# Side-chain swaps in a minibinder against a Mucilaginibacter TlpA family protein disulfide reductase

The surface covered by the binder runs from a helix near the target's N-terminus, across loops around a pair of cysteines, to another helix bearing serines and an arginine. The target is a TlpA family protein disulfide reductase from Mucilaginibacter, possibly one domain of it, and the binder is a 64-residue minibinder.

Target sequence: MKNTPKLLLLSALLFLLPFYGKAQSAPAEYQQKLDLLQNMVGKPAPAFTAKTIDGKKVDLASLKGKVIVVNFWFVGCLPCEEEMPLLNKLTDQYKDNPNVVFLAFANSTKGSVKSFFKRKTFKYQTVTDAKAIADTYNVSGYPSHFIIDKEGVLKFASIASQDNIDEFLSGKIQGVLAK

Starting binder: DDKEYQLKELKKKYKKRMERMKKYTEEEVKKNPDPEEVEKQAEEHFEDNRAMYAYKVQQILQQQ

Folding the sequences together gives this model.
């Protein structure tokens, strides 16, 4: 009897078993992160009270009436750094519009962020030591982007970088401004 | 088939990303005043990217 095909199929199946267990839980957990983020859209944005790295006080209540473009990052996040040239371009596009504010929350210490800024330009107003704020926004991946409308309602949320982030976010900002 | 090509390209992109992220983290550890925090956050960031990769694999496999 020629059972060679069945033996080869069994051997191939055994090599897959370790990956099968890990692959089953990780996709469901990632989907839950996406769902949690999307469930925030259309609701009041979580409040924050903070001070930028250069000493300016920022809080959600005092920013009402403005569109707030929010970025979450950390020092050592390669895709976060890779987006910064495009995010700087986006900031420059709105430099003469006082109704659009660009605010970044770094899950990194002030010292780490200051050291990084000696090497890299980022034009968003930056808050450091922002883990607690990131937690209230359910940030579970980096970079993350949010847009808050003039009434303090969350209109957009995303995880992970994308290539045309400046054009993408500009489109979202324009849609919020047109209300 | 189309799924096999998509999976091959996704795996290639993921491996390249993870290699670039690892090298980038090693350089930041050398420069940063808090290298232990950089290493801790990098570990979490690698796990997040692994989960995202697994999710994208599942999405391709579930295509009609």
């Amino acid at each position: 009897m020629k059972n060679t095909p069945k033996l080869l199929l069994l051997s191939a199946l055994l090599f897959l078993l370790p990956f099968y267990g890990k692959a089953q839980s990780a996709p469901a957990e990632y989907q839950q992160k996406l769902d949690l983020l999307q469930n925030m859209v259309g609701k009041p944005a979580p409040a924050f009270t903070a001070k930028t790295i250069d000493g300016k006080k920022v809080d959600l209540a005092s920013l009402k009436g403005k569109v707030i473009v929010v970025n979450f990052w950390f020092v050592g996040c390669l895709p976060c750094e890779e987006e910064m040239p495009l995010l700087n371009k986006l900031t420059d596009q709105y430099k003469d519009n006082p109704n659009v504010v660009f605010l970044a929350f770094a899950n990194s210490t002030k010292g780490s962020v200051k050291s990084f800024f000696k090497r890299k330009t980022f034009k968003y107003q930056t808050v450091t030591d922002a883990k607690a704020i990131a937690d209230t926004y359910n940030v579970s991946g980096y970079p993350s982007h949010f847009i808050i409308d003039k009434e303090g309602v969350l209109k957009f949320a995303s995880i992970a970088s994308q290539d045309n982030i400046d054009e993408f976010l500009s489109g979202k900002i324009q849609g919020v401004l047109a209300k | 088939d189309d799924k096999e090509y998509q999976l091959k390209e996704l795996k290639k992109k993921y491996k390249k990303r993870m290699e670039r992220m690892k090298k980038y983290t090693e350089e930041e550890v050398k420069k940063n005043p808090d290298p232990e925090e950089v290493e801790k956050q990098a570990e979490e960031h690698f796990e997040d990217n692994r989960a995202m990769y697994a999710y994208k694999v599942q999405q391709i496999l579930q295509q009609q």

The binder's first helix lies along target Val75 to Glu82 and reaches target Arg119. Its connecting loop meets target Ser112 and Ser115, and its second helix crosses target Phe74 and Tyr142 toward target Pro27 and Tyr30.

All structures here are computer models, and all binding effects are predicted by scoring them, not measured. Each candidate is compared with the template, the best design so far. Residues belong to the binder unless marked as the target's.

## p.Arg20Glu, p.Tyr24His, p.Ala54Gln and p.Tyr55Arg

Predicted binding is essentially unchanged, and the starting design remains the template. Glu20 loses the salt bridge to target Glu82, but Arg17 takes it over, which may compensate. His24 preserves the tyrosine's hydrogen bond to target Glu81, Arg55 preserves one to target Gln31, and Gln54 still rests on target Pro27.

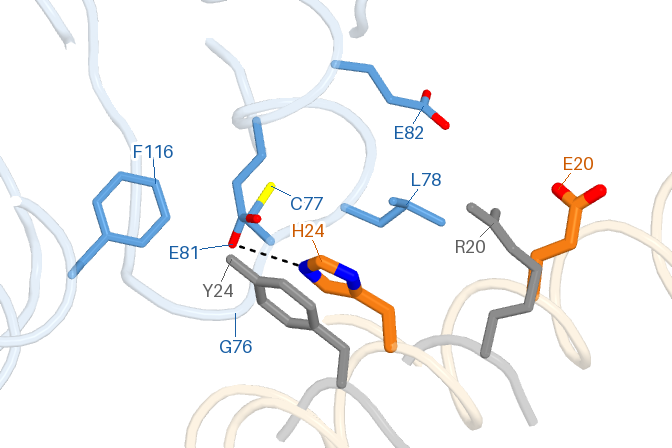
Swaps p.Tyr24His and p.Arg20Glu beside target Leu78, Glu81 and Glu82, with old side chains gray, new ones orange and target residues blue. Throughout, dashed lines are the polar contacts of just the one model drawn; the text follows the consensus of the predictions, so the two can differ.

## p.Tyr24Phe, p.Asn32Leu, p.His45Ile and p.Gln58Ser

This candidate comes out far behind in the prediction, with no reliable placement on the target. Phe24 lacks the hydroxyl that bonded to target Glu81, and Leu32 lacks the amide that bonded to target Ser112. Either loss could matter, as could replacing His45 against target Phe74 and Tyr142.

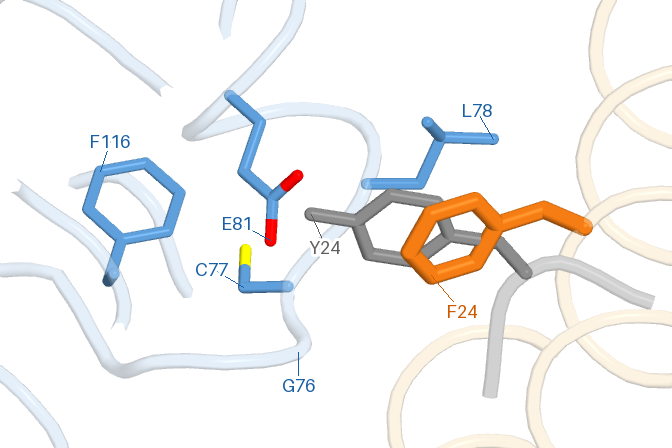
Swap p.Tyr24Phe near target Gly76, Leu78 and Glu81.

## p.Lys31Ile and p.Met52Arg

Predicted binding is improved, and both swaps enter the template. At the end of the first helix, Lys31 held a positive charge close to target Arg119; isoleucine keeps the contact without the likely repulsion. In the second helix, Arg52 lies against target Tyr30, as methionine did, and also reaches target Ala160. Either swap may supply the gain.

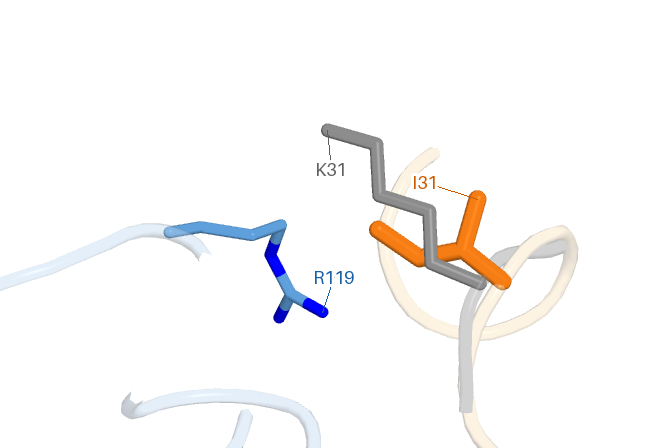
Swap p.Lys31Ile beside target Arg119.

## p.Glu37Lys, p.Gln41Glu, p.Arg52Glu and p.Ala54Leu

The candidate is far inferior by the score. Glu41 gives up glutamine's contact with target Phe74 and its hydrogen bond to the backbone of target Asn107, while Glu52 falls short of target Ala160. Leu54 touches more of the target's N-terminal helix, but the binder shifts and Arg20 loses target Glu82.

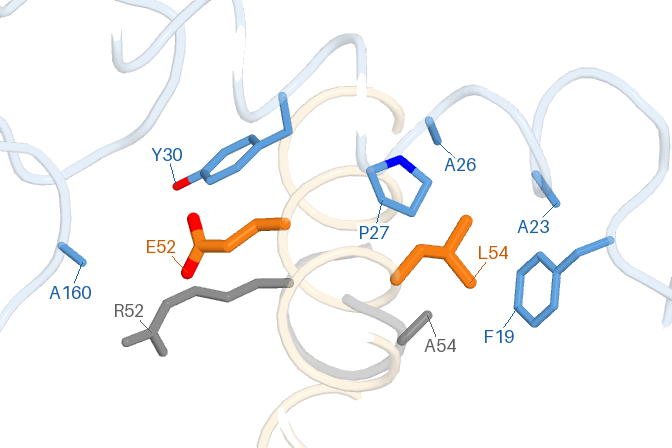
Swaps p.Ala54Leu and p.Arg52Glu near target Ala26, Pro27, Tyr30 and Ala160.

## p.Glu28Gln and p.Tyr55Gly

This pair is predicted to bind much more weakly. Gln28 reduces a salt bridge with target Arg119 to a hydrogen bond and leaves target Val75 and Gly76. Gly55 removes the ring that covered target Tyr30, Gln31 and Leu34, and glycine also tends to destabilize helices. Both losses plausibly contribute.

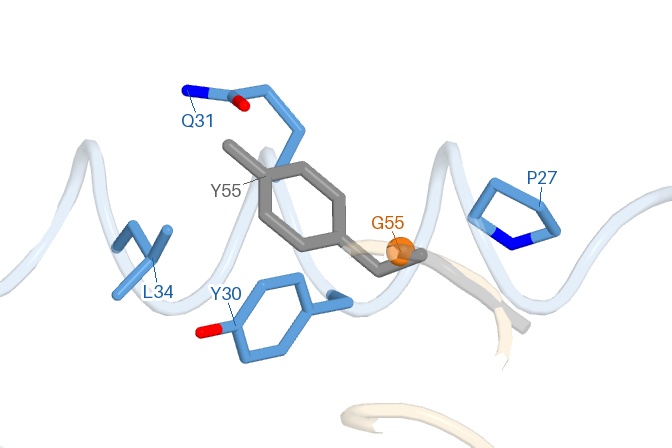
Swap p.Tyr55Gly opposite target Pro27, Tyr30, Gln31 and Leu34.

## p.Arg17Leu, p.Arg20Pro, p.Glu37Leu and p.Ala51Val

Predicted binding is sharply reduced, and the model finds no dependable pose. Proline at position 20 probably disrupts the first helix, besides removing the salt bridge to target Glu82. Leu17 cannot supply a substitute charge as Arg17 did earlier.

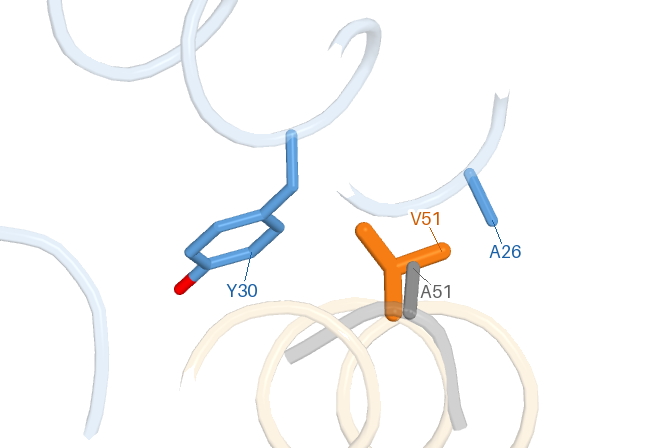
Swap p.Ala51Val near target Ala26 and Tyr30, with the candidate laid onto the template's pose.

## p.Arg17Tyr, p.Arg20Ala, p.Pro33Glu and p.Gln59Asn

The prediction puts this candidate far behind. Tyr17 hydrogen-bonds to target Glu82 and Lys16 forms a salt bridge with it, but in a shifted pose where Met21 and Tyr24 leave target Leu78. Glu33 abandons proline's seat on target Ser112 and Ser115, and position 59 makes no lasting contact either way. The new bonds apparently cannot offset the lost fit.

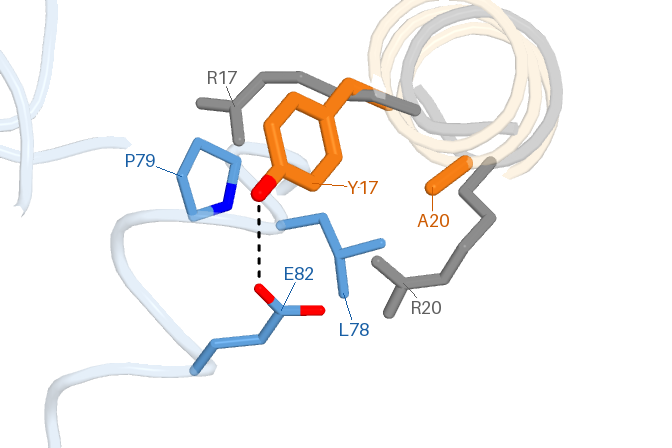
Swaps p.Arg17Tyr and p.Arg20Ala near target Leu78, Pro79 and Glu82, with the template laid onto the new pose.

## p.Tyr24Ala, p.Ile31Glu, p.Pro33Asn and p.Arg52Tyr

By the score, this combination is greatly inferior. Ala24 retains only target Leu78, losing target Gly76, Cys77 and Glu81, and Tyr52 misses target Ala160. Glu31 and Asn33 gain backbone hydrogen bonds with target Ser115, seemingly too little in return.

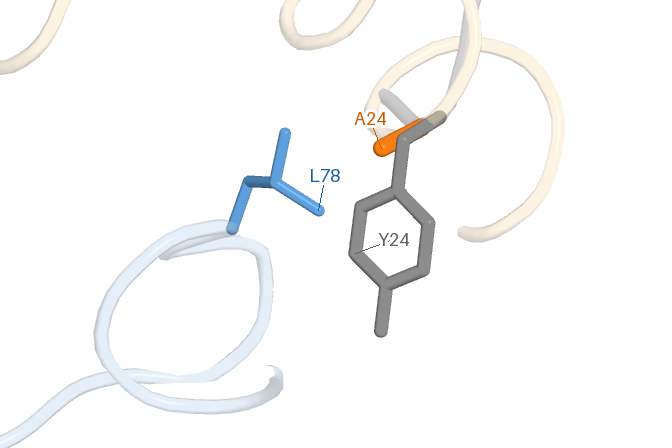
Swap p.Tyr24Ala beside target Leu78, with the template laid onto the new pose.

## p.Met21Val and p.Arg52Val

Predicted binding drops steeply. The valines still touch target Leu78 and Tyr30, respectively, although position 52 loses target Ala160, His45 loses target Tyr142 and Ala51 loses target Tyr30. These modest changes do not readily explain so large a drop; valine's poor helix propensity may contribute.

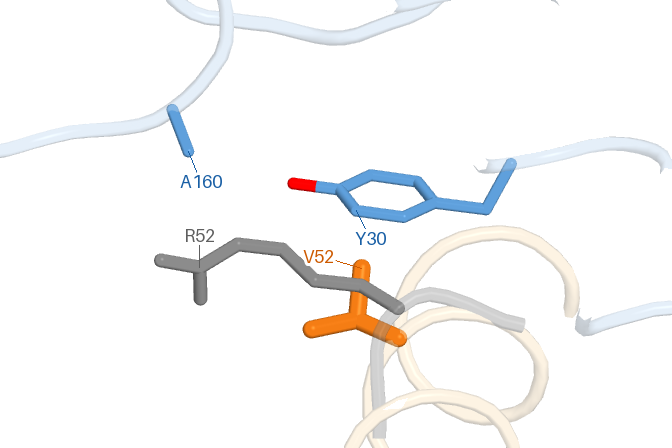
Swap p.Arg52Val near target Tyr30 and Ala160.

## p.Tyr24Val, p.Asn32Tyr, p.Ala51Phe and p.Ala54Tyr

The candidate falls far behind in the prediction and has no trustworthy docking position. Val24 cannot hydrogen-bond to target Glu81, and Tyr32 replaces the loop's partner for target Ser112. Two rings in place of alanines might also crowd target Pro27 and Tyr30.

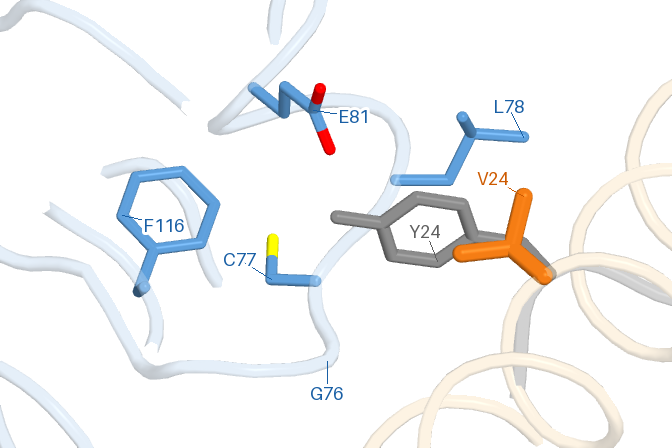
Swap p.Tyr24Val near target Gly76, Leu78 and Glu81, with the candidate laid onto the template's pose.

## p.Ala51Leu and p.Arg52Leu

Predicted binding is about the same, so the template stays. Leu51 extends alanine's contact with target Tyr30 to target Ala26 and Glu29. Leu52 loses target Ala160 and His45 loses target Tyr142, so gains and losses may cancel. Those two contacts, also lost with the valine pair, appear dispensable here.

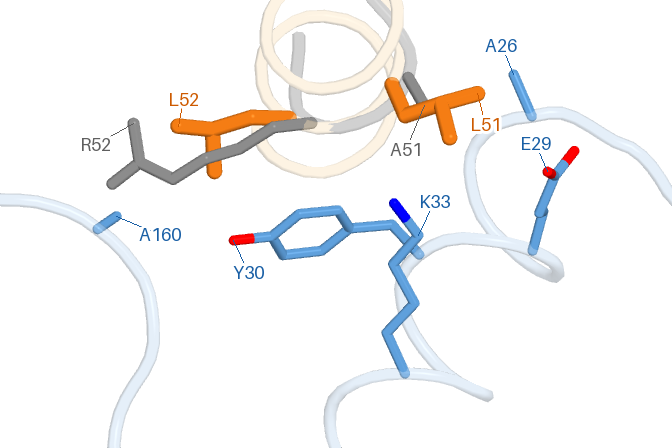
Swaps p.Ala51Leu and p.Arg52Leu near target Ala26, Glu29, Tyr30 and Ala160.

## p.Tyr24Trp and p.Gln41Pro

This candidate is predicted to bind far more weakly, in a displaced pose. The bulkier Trp24 sits on target Val75 and Gly76, away from target Leu78 and Glu81. Pro41 loses target Phe74 and Asn107 and probably distorts the second helix.

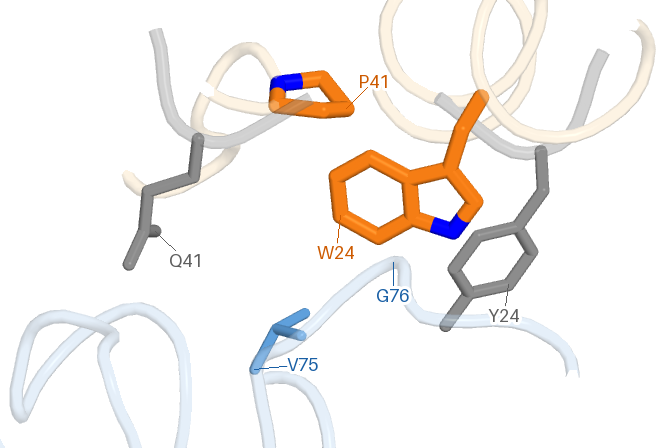
Swaps p.Tyr24Trp and p.Gln41Pro with target Val75 and Gly76, the template laid onto the new pose.

## p.Asp34His, p.His45Arg, p.Ala51Asn and p.Arg52Asp

Predicted binding is greatly reduced, and no convincing complex emerges. Arginine may be too long for the site His45 occupies against target Phe74 and Tyr142. Short, polar Asn51 and Asp52 also seem poor partners for the ring of target Tyr30. No single cause can be assigned.

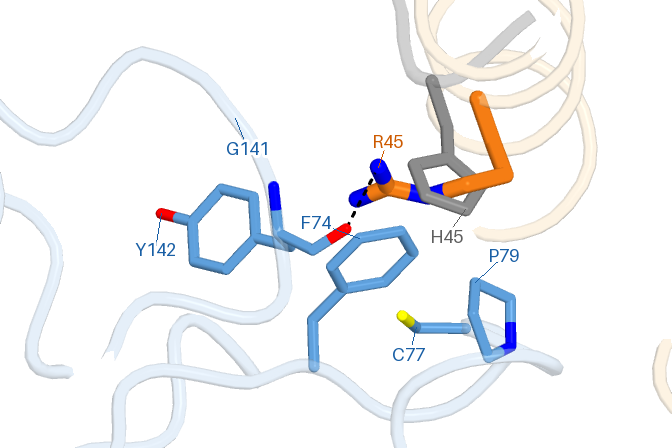
Swap p.His45Arg near target Phe74, Pro79 and Tyr142.

## p.Ile31Val and p.Asp48Ser

The score leaves this candidate roughly level, and neither swap is kept. Val31 only grazes target Arg119. Ser48 trades a salt bridge with target Lys33 for a hydrogen bond to the backbone of target Ser140, suggesting that the bridge is replaceable.

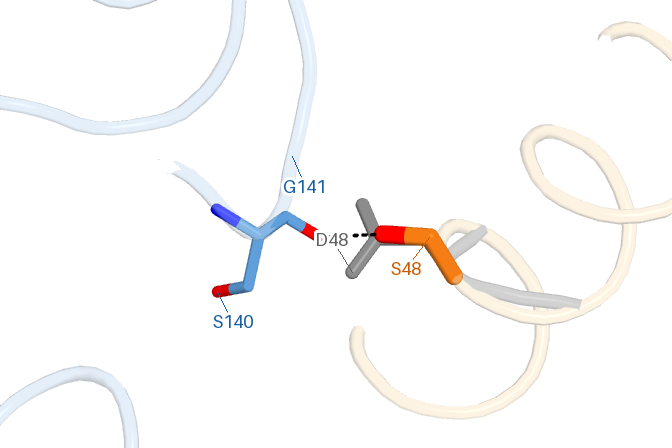
Swap p.Asp48Ser beside target Ser140 and Gly141, with the template laid onto the new pose.

## p.Tyr24Ala and p.Glu37Tyr

This pair is inferior by the score. Tyr37 hydrogen-bonds to target Asn107, which glutamate hardly reached. Ala24 again keeps only target Leu78, and the lost ring and its bond to target Glu81 are the likelier cause of the decline.

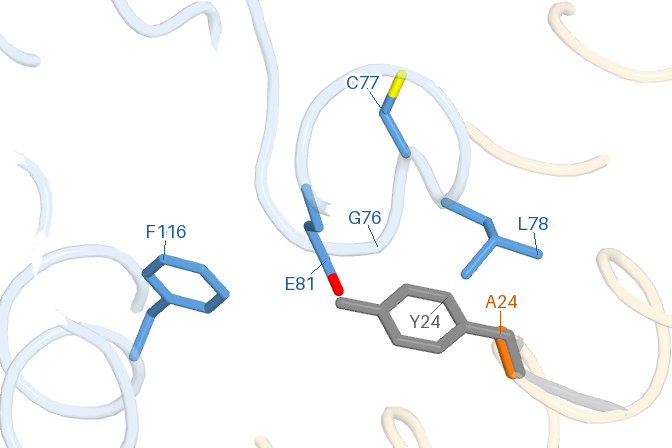
Swap p.Tyr24Ala near target Gly76, Cys77, Leu78 and Glu81.

## p.Tyr24His, p.His45Asn, p.Asp48Phe and p.Ala51Leu

The candidate comes out ahead in the prediction, and all four swaps are kept. Phe48 exchanges the salt bridge to target Lys33 for broad contact with target Tyr30, Ser140, Gly141, Ile159 and Ala160, a largely nonpolar patch that suits a ring. Asn45 stays against target Phe74 and Tyr142 and adds a hydrogen bond to the latter's backbone. Leu51 spreads over target Ala26, Glu29, Tyr30 and Lys33, while His24 maintains the bond to target Glu81.

His24 and Leu51 each appeared earlier in candidates with no net gain. That points tentatively to Phe48 or Asn45, although neither is tested alone.

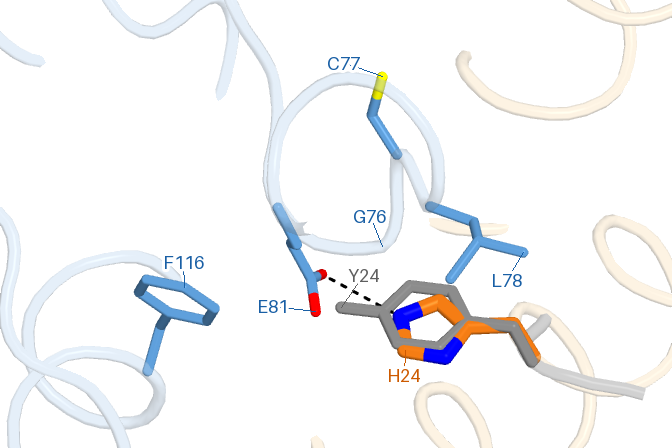
Swap p.Tyr24His near target Gly76, Leu78 and Glu81.

## The resulting design and what the predictions favor

The best design carries p.Tyr24His, p.Lys31Ile, p.His45Asn, p.Asp48Phe, p.Ala51Leu and p.Met52Arg. It is predicted to bind more tightly than the starting design, with a confidently modelled interface.

Final binder: DDKEYQLKELKKKYKKRMERMKKHTEEEVKINPDPEEVEKQAEENFEFNRLRYAYKVQQILQQQ

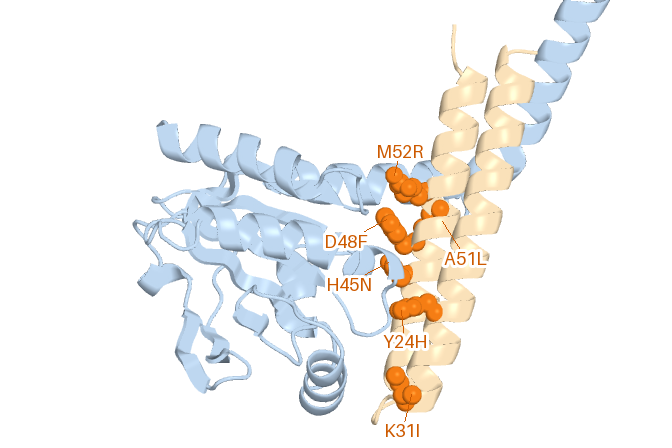
The final complex, with the target pale blue, the binder pale orange and side chains that differ from the start as orange spheres.

On the first helix, the predictions favor tyrosine or histidine at position 24, lying on target Gly76 and Leu78 and hydrogen-bonding to target Glu81. Every candidate with another residue there falls behind, always alongside other swaps. The favored arrangement also has an arginine facing target Glu82, Met21 on target Leu78, and Glu28 and an uncharged residue 31 beside target Arg119. Asn32 and Pro33 hold the loop against the target's serines.

On the second helix, the predictions favor Gln41 and a compact polar residue 45 against target Phe74. Around target Tyr30, they favor phenylalanine at 48, leucine at 51, a long side chain such as arginine at 52, and tyrosine or possibly arginine at 55. They argue against proline or glycine within the helices, the paired valines at 21 and 52, acids at 52, and combinations that gain scattered contacts while displacing the first helix from the target's cysteine loop.